# Designing a minibinder against MepB

The starting design is a helical minibinder of 64 residues that lays its third helix against MepB, a protein from Arenibacter. All structures and binding effects described here are estimated by computation, and only experiments could confirm them.

Target sequence, possibly a single domain of MepB: MKLISNTDFSTILEEVYTSCGLTVSNYVLDKESKEYEASSFQLNALYVVARKAKITPKKIGQFVTLWKRNENGQTTPYDESDKVDLFVINIQEGPHIGQFVFPKAALIEKGIVSYNKKEGKRGFRVYPPWSQPTNITAQSTQKWQLEYFLEIGQHSKTDLPKAKALYLLN

Starting binder: MLSDREILIKLYEYHKKGKFKEFNKLVKEYGLDPDKVIEIVFEIDDKDLYEYLDKIIKELENRN

Binder helix 3 crosses the target's strand residues Phe63 and Thr65, running from Trp67 to a loop bearing Lys58 and Lys59. Helix 2 sits against target Thr75 and Arg122. Each design is made from the template, the best design so far. Mutated residues always belong to the binder, and their contact partners to the target.

1. Phe20 rests on target Glu119 and Arg122, while Lys36, Glu43 and Asp48 form salt bridges with Glu35, Arg125 and Lys58, respectively. What do Phe20Val, Lys36Glu, Glu43Tyr and Asp48Gly do together? Predicted affinity falls sharply, and no reliable binding pose emerges. Removing the charge pairs may be responsible, but no single mutation can be blamed.

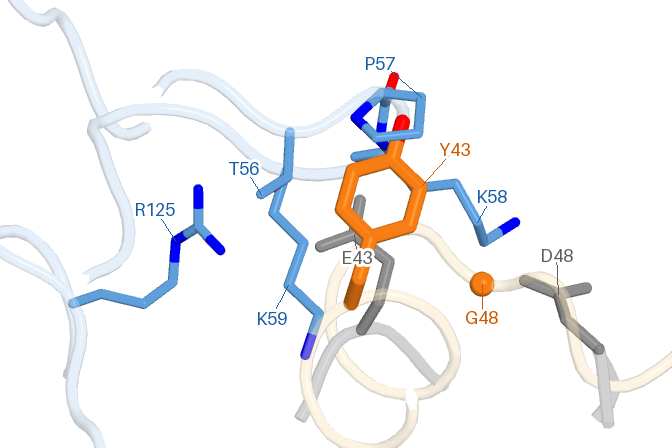
Glu43Tyr and Asp48Gly are laid onto the template's pose near target Lys58 and Arg125, with old side chains gray, new ones orange and target residues blue. Dashes in these pictures mark polar contacts in a single prediction; the description keeps to bonds found in a majority of the models.

2. Pro34 lies on target Trp67 and Thr75, and Asp35 hydrogen-bonds to Ser33, Thr65 and Trp67. How do Pro34Met and Asp35His fare alongside Phe20Lys, by Arg122, and Glu43Asp, by Arg125? The design is far less likely to bind, by the model, and its placement is uncertain. Disrupting Asp35's hydrogen bonds is one possible cause.

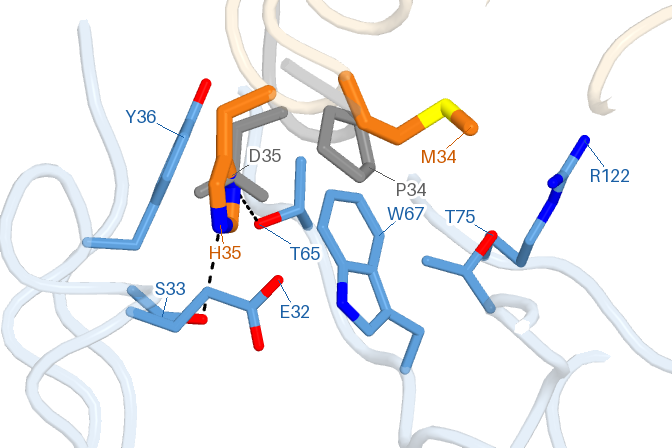
Asp35His and Pro34Met appear with target Ser33, Thr65, Trp67 and Thr75.

3. Asp48, in the loop after helix 3, pairs with target Lys58. What follows from Asp48Pro alone? There is a large predicted loss. Proline makes no lasting contact, and binder Glu43 loses its hydrogen bonds to the backbone of target Lys58 and Lys59. Besides removing a charge, the rigid proline may distort the binder's loop.

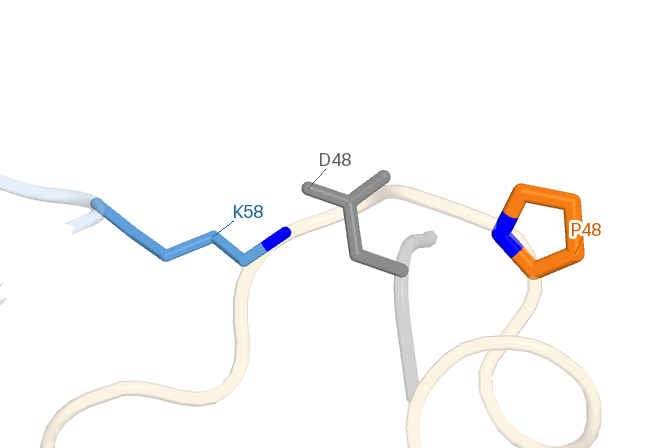
Asp48Pro is shown beside target Lys58.

4. Phe42, on helix 3, touches target Phe63 and Gly123, and its backbone hydrogen-bonds to Lys59. What does Phe42His do? Predicted affinity hardly moves, and the template stays. Histidine gives up Gly123 but keeps the other contacts, so a smaller, more polar ring seems adequate.

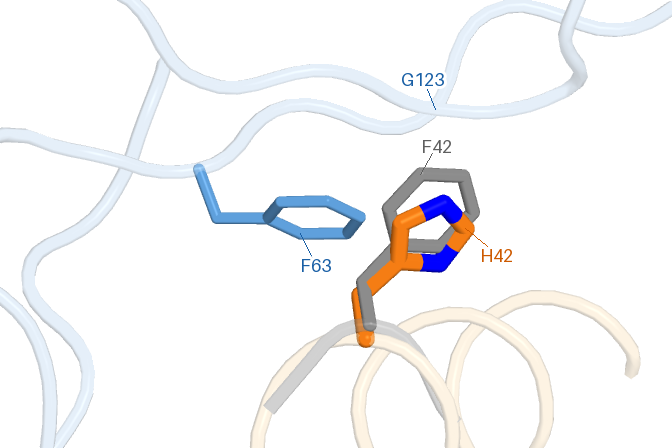
Phe42His is shown with target Phe63 and Gly123.

5. Glu39 bonds to target Tyr36 and Lys54, Lys36 pairs with Glu35, Asp48 pairs with Lys58, and Lys28 grazes Asn72. What comes of Lys28Arg, Lys36Gln, Glu39Ala and Asp48Glu? The combination is predicted to weaken binding. Ala39 touches only Phe63, while Arg28, Gln36 and Glu48 merely brush the target. The missing salt bridges probably contribute.

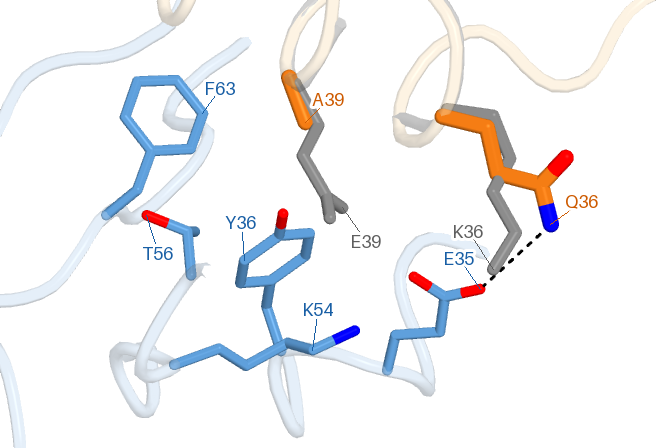
Glu39Ala and Lys36Gln appear with target Glu35, Tyr36, Lys54 and Phe63.

6. Ile38 nestles among target Phe63, Thr65, Trp67 and Arg122, and Pro34 meets Trp67 and Thr75. Asp45 pairs with Lys59, and Lys28 skims Asn72. How do Lys28Glu, Pro34Ala, Ile38Tyr and Asp45Glu fare? The design scores far below the template. Glu28 gains a salt bridge to Arg69 and Tyr38 a hydrogen bond to Thr75, but Tyr38 loses Phe63, Ala34 loses Thr75 and Glu45 loses Lys59. The new polar bonds apparently cannot offset the disturbed fit.

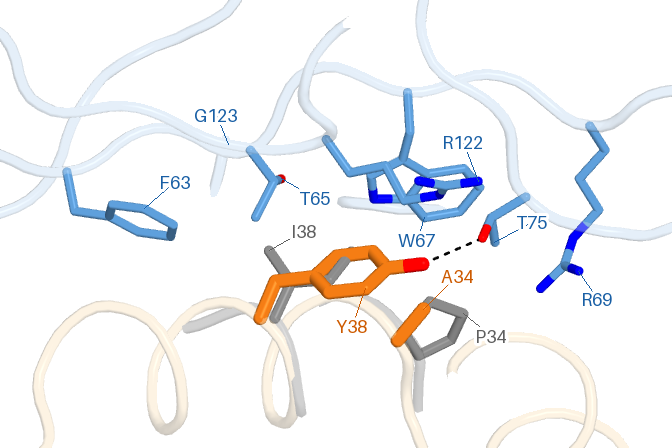
Ile38Tyr and Pro34Ala are shown among target Phe63, Thr65, Trp67 and Thr75.

7. Phe20 leans on target Glu119 and Arg122, Asp35 bonds to Ser33, Thr65 and Trp67, Phe42 meets Phe63, and Glu43 grips the Lys58 loop. What do Phe20Asp, Asp35Trp, Phe42Ile and Glu43Asn bring? They bring a predicted loss. Trp35 packs broadly without the hydrogen bonds, Ile42 and Asn43 release the loop, and Asp20 pairs with Arg122 but sits near the negative Glu119. Added packing seems a poor substitute for the lost polar contacts.

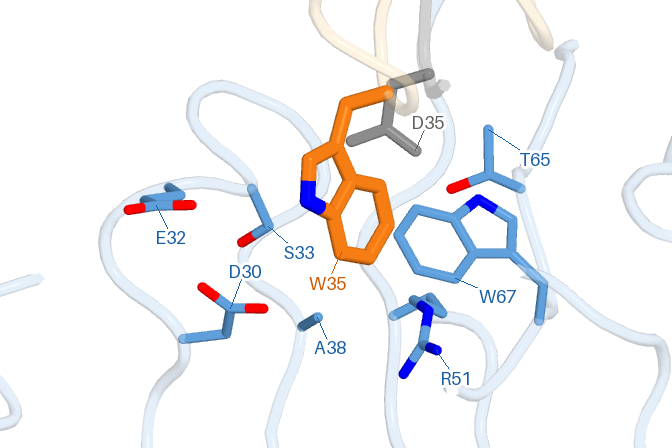
Asp35Trp is shown with target Ser33, Ala38, Arg51, Thr65 and Trp67.

8. Tyr52, on helix 4, lies against target Lys58. What if Tyr52Leu joins Phe20Lys, Asp35Asn and Glu43Asp, at the contacts with Arg122, Trp67 and Arg125? Predicted affinity falls steeply, and the model cannot settle on a pose. Design 2 also combines Phe20Lys and Glu43Asp with a replaced Asp35, so the two may share a cause.

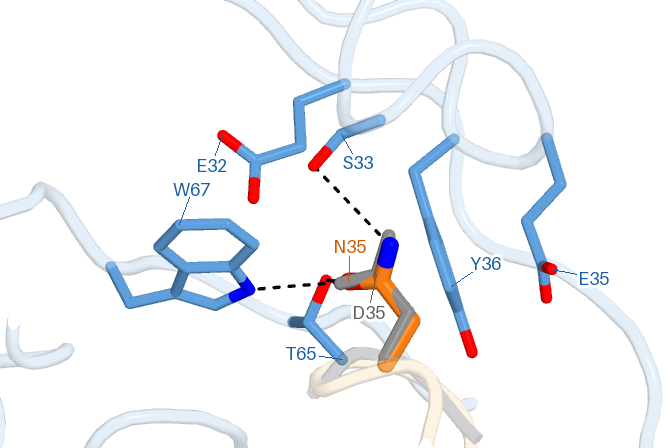
Asp35Asn appears with target Ser33, Tyr36, Thr65 and Trp67.

9. Asp35, early in helix 3, touches target Tyr36 as well as its hydrogen-bond partners Ser33, Thr65 and Trp67. What does Asp35Leu do by itself? It is predicted to weaken binding greatly, leaving no trustworthy pose. Leucine is roughly similar in shape, but its side chain cannot accept hydrogen bonds, which suggests that this site depends on the carboxylate.

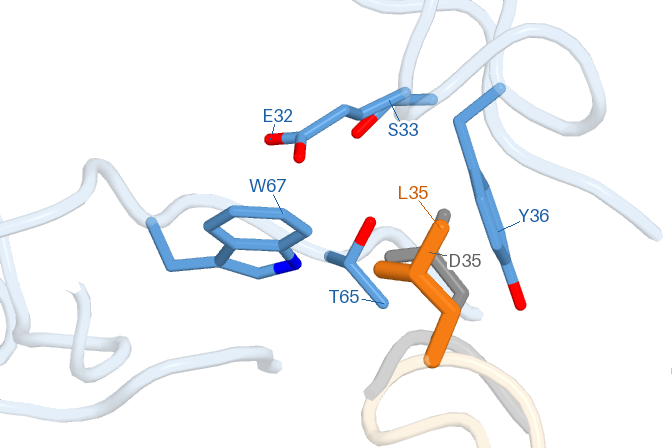
Asp35Leu is shown among target Ser33, Tyr36, Thr65 and Trp67.

10. Phe20, on helix 2, lies across target Glu119 and Arg122. What does Phe20Ile do by itself? Predicted affinity rises, and this design becomes the template. Ile20 keeps both partners and adds Pro77. Binder Phe23 and Asn24 now engage target Arg122, though binder Ile38 loses Trp67. The smaller hydrophobic side chain may let helix 2 settle more snugly.

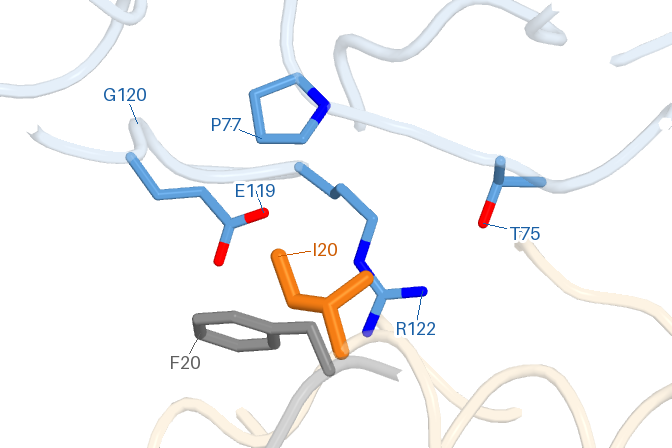
Phe20Ile is shown with target Pro77, Glu119 and Arg122.

11. Ile20 touches target Pro77, Asn24 bonds to Thr75 and Arg122, Pro34 meets Trp67, and Glu39 pairs with Lys54. What follows from Ile20Met, Asn24Ile, Pro34Leu and Glu39Lys? The predicted loss is large, and the binder cannot be placed reliably. Lys39 may repel target Lys54, and Ile24 lacks a hydrogen-bonding side chain, but these effects cannot be separated.

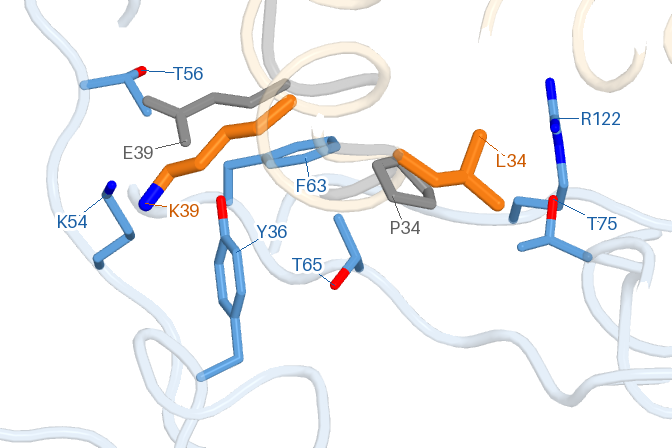
Glu39Lys and Pro34Leu are laid onto the template's pose near target Tyr36, Lys54 and Thr75.

12. Binder Glu59, on helix 4, has no lasting contact with the target. How does Glu59Leu fare? It scores about level with the template and is not kept. Leucine makes no stable contact either, which probably explains the result, although the Ile38 contact with target Phe63 and the Asp45 bridge to target Lys59 drop out.

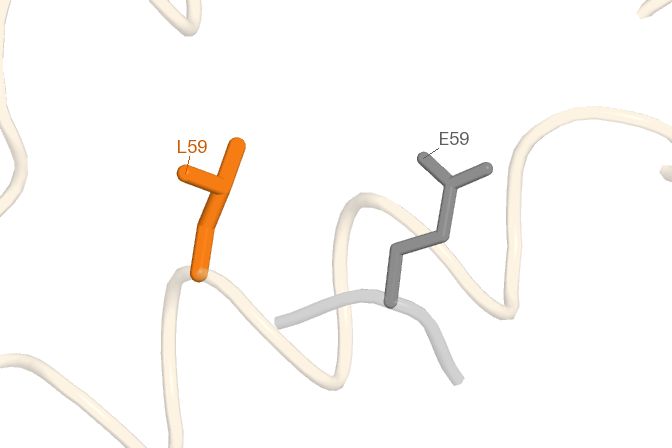
Glu59Leu is shown with the old binder laid onto the new pose and no target residue near enough to draw.

13. Glu43, late in helix 3, pairs with target Arg125 and hydrogen-bonds to Thr56 and the backbone of Lys58 and Lys59. What does Glu43Asp do alone? Predicted affinity is essentially unchanged, and the template stays. Aspartate keeps all these contacts, though binder Asp45 loses its salt bridge. The acidic group seems to matter more than chain length, so the losses in designs 2 and 8 probably involve their other mutations.

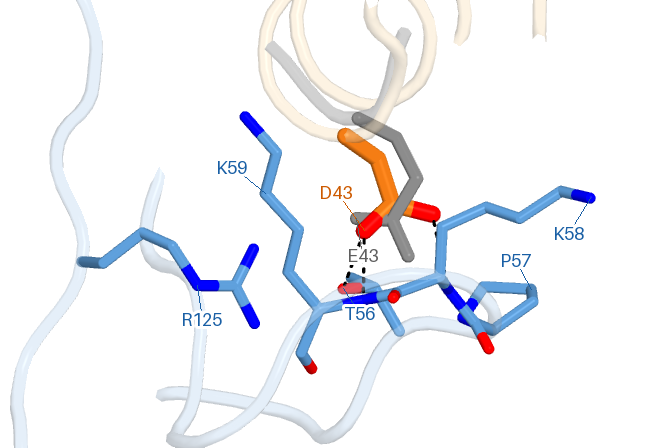
Glu43Asp appears with target Thr56, Lys58, Lys59 and Arg125.

14. Glu39, midway along helix 3, bonds to target Tyr36 and Lys54, rests on Thr56 and Phe63, and lies near the like-charged Glu35. What comes of Glu39Phe? The design is less likely to bind, by the model. The ring keeps the packing but neither polar bond, and binder Glu43 loses hold of Thr56. As design 5 also suggests, glutamate's bonds appear to outweigh the nearby repulsion.

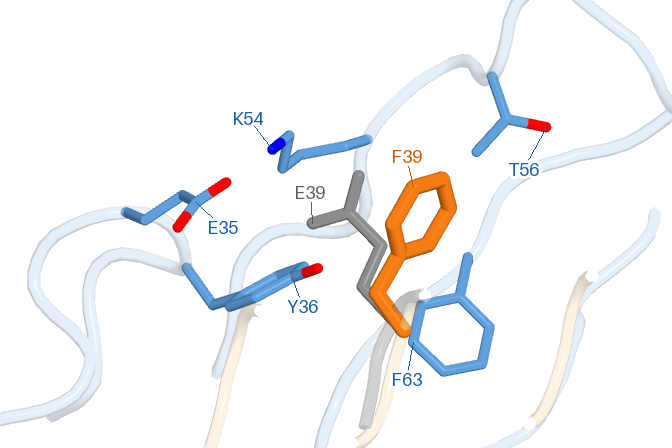
Glu39Phe is shown with target Tyr36, Lys54, Thr56 and Phe63.

15. Ile38 touches target Phe63, Thr65 and Arg122, while His15 on helix 1 and Leu53 and Leu60 on helix 4 lack stable target contacts. What do His15Asn, Ile38Leu, Leu53Val and Leu60Phe bring? They give a predicted gain, and all four enter the template. Leu38 keeps Thr65 and Arg122, Asn15 just grazes Arg122, and Val53 and Phe60 stay off the interface. These contacts do not explain the gain or single out a mutation.

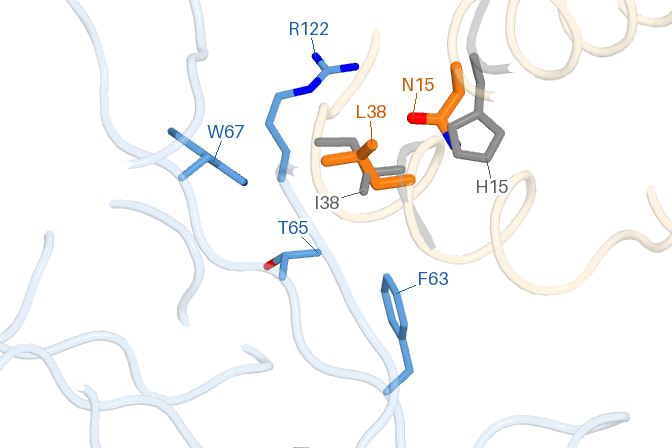
Ile38Leu and His15Asn appear with target Phe63, Thr65, Trp67 and Arg122.

16. Asn24, on helix 2, touches target Gln74 and hydrogen-bonds to Arg122 and to both the backbone and side chain of Thr75. How does Asn24Phe fare? It scores far below the template. The ring lies on Thr75 and Arg122 without hydrogen bonds, and binder Ile20 loses Pro77, Glu119 and Arg122. Its bulk may pry helix 2 away.

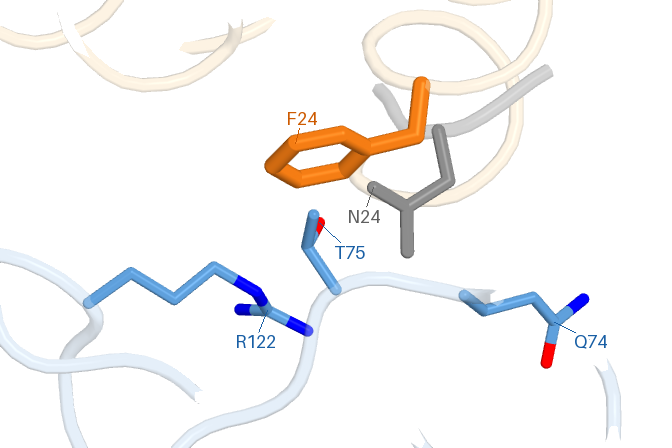
Asn24Phe is shown with target Gln74, Thr75 and Arg122.

Design 15 is the best overall, carrying His15Asn, Phe20Ile, Ile38Leu, Leu53Val and Leu60Phe. It scores far above the starting design, and its interface is predicted with confidence.

Final binder: MLSDREILIKLYEYNKKGKIKEFNKLVKEYGLDPDKVLEIVFEIDDKDLYEYVDKIIKEFENRN

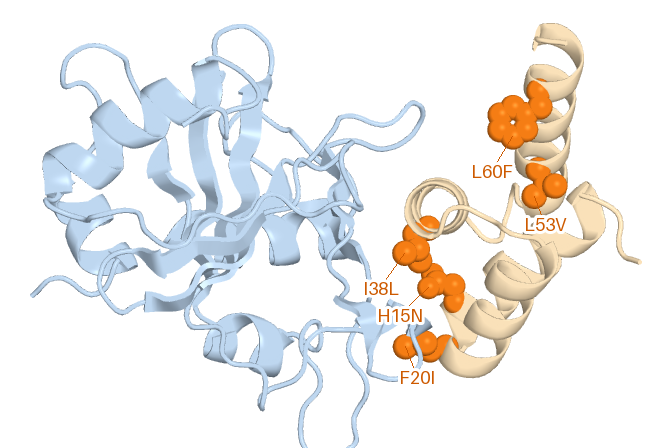
The whole final complex shows the target in pale blue, the binder in pale orange and side chains that differ from the start as orange spheres.

Against MepB, the predictions favor a binder with acidic side chains along helix 3 and the following loop. Asp35 serves target Ser33, Thr65 and Trp67, Glu39 serves Tyr36 and Lys54, either glutamate or aspartate at 43 holds Arg125 and the Lys58 loop, and Asp48 pairs with Lys58 itself. Among these, the favored designs pack with proline at 34, leucine or isoleucine at 38, and phenylalanine at 42, where histidine does about as well.

On helix 2, the predictions favor isoleucine at 20, against target Pro77, and a small hydrogen-bonding asparagine at 24, against Thr75 and Arg122. They argue against proline at 48 and against trading the polar side chains at 24, 35 or 39 for hydrophobic ones, even where the replacement still packs against the target.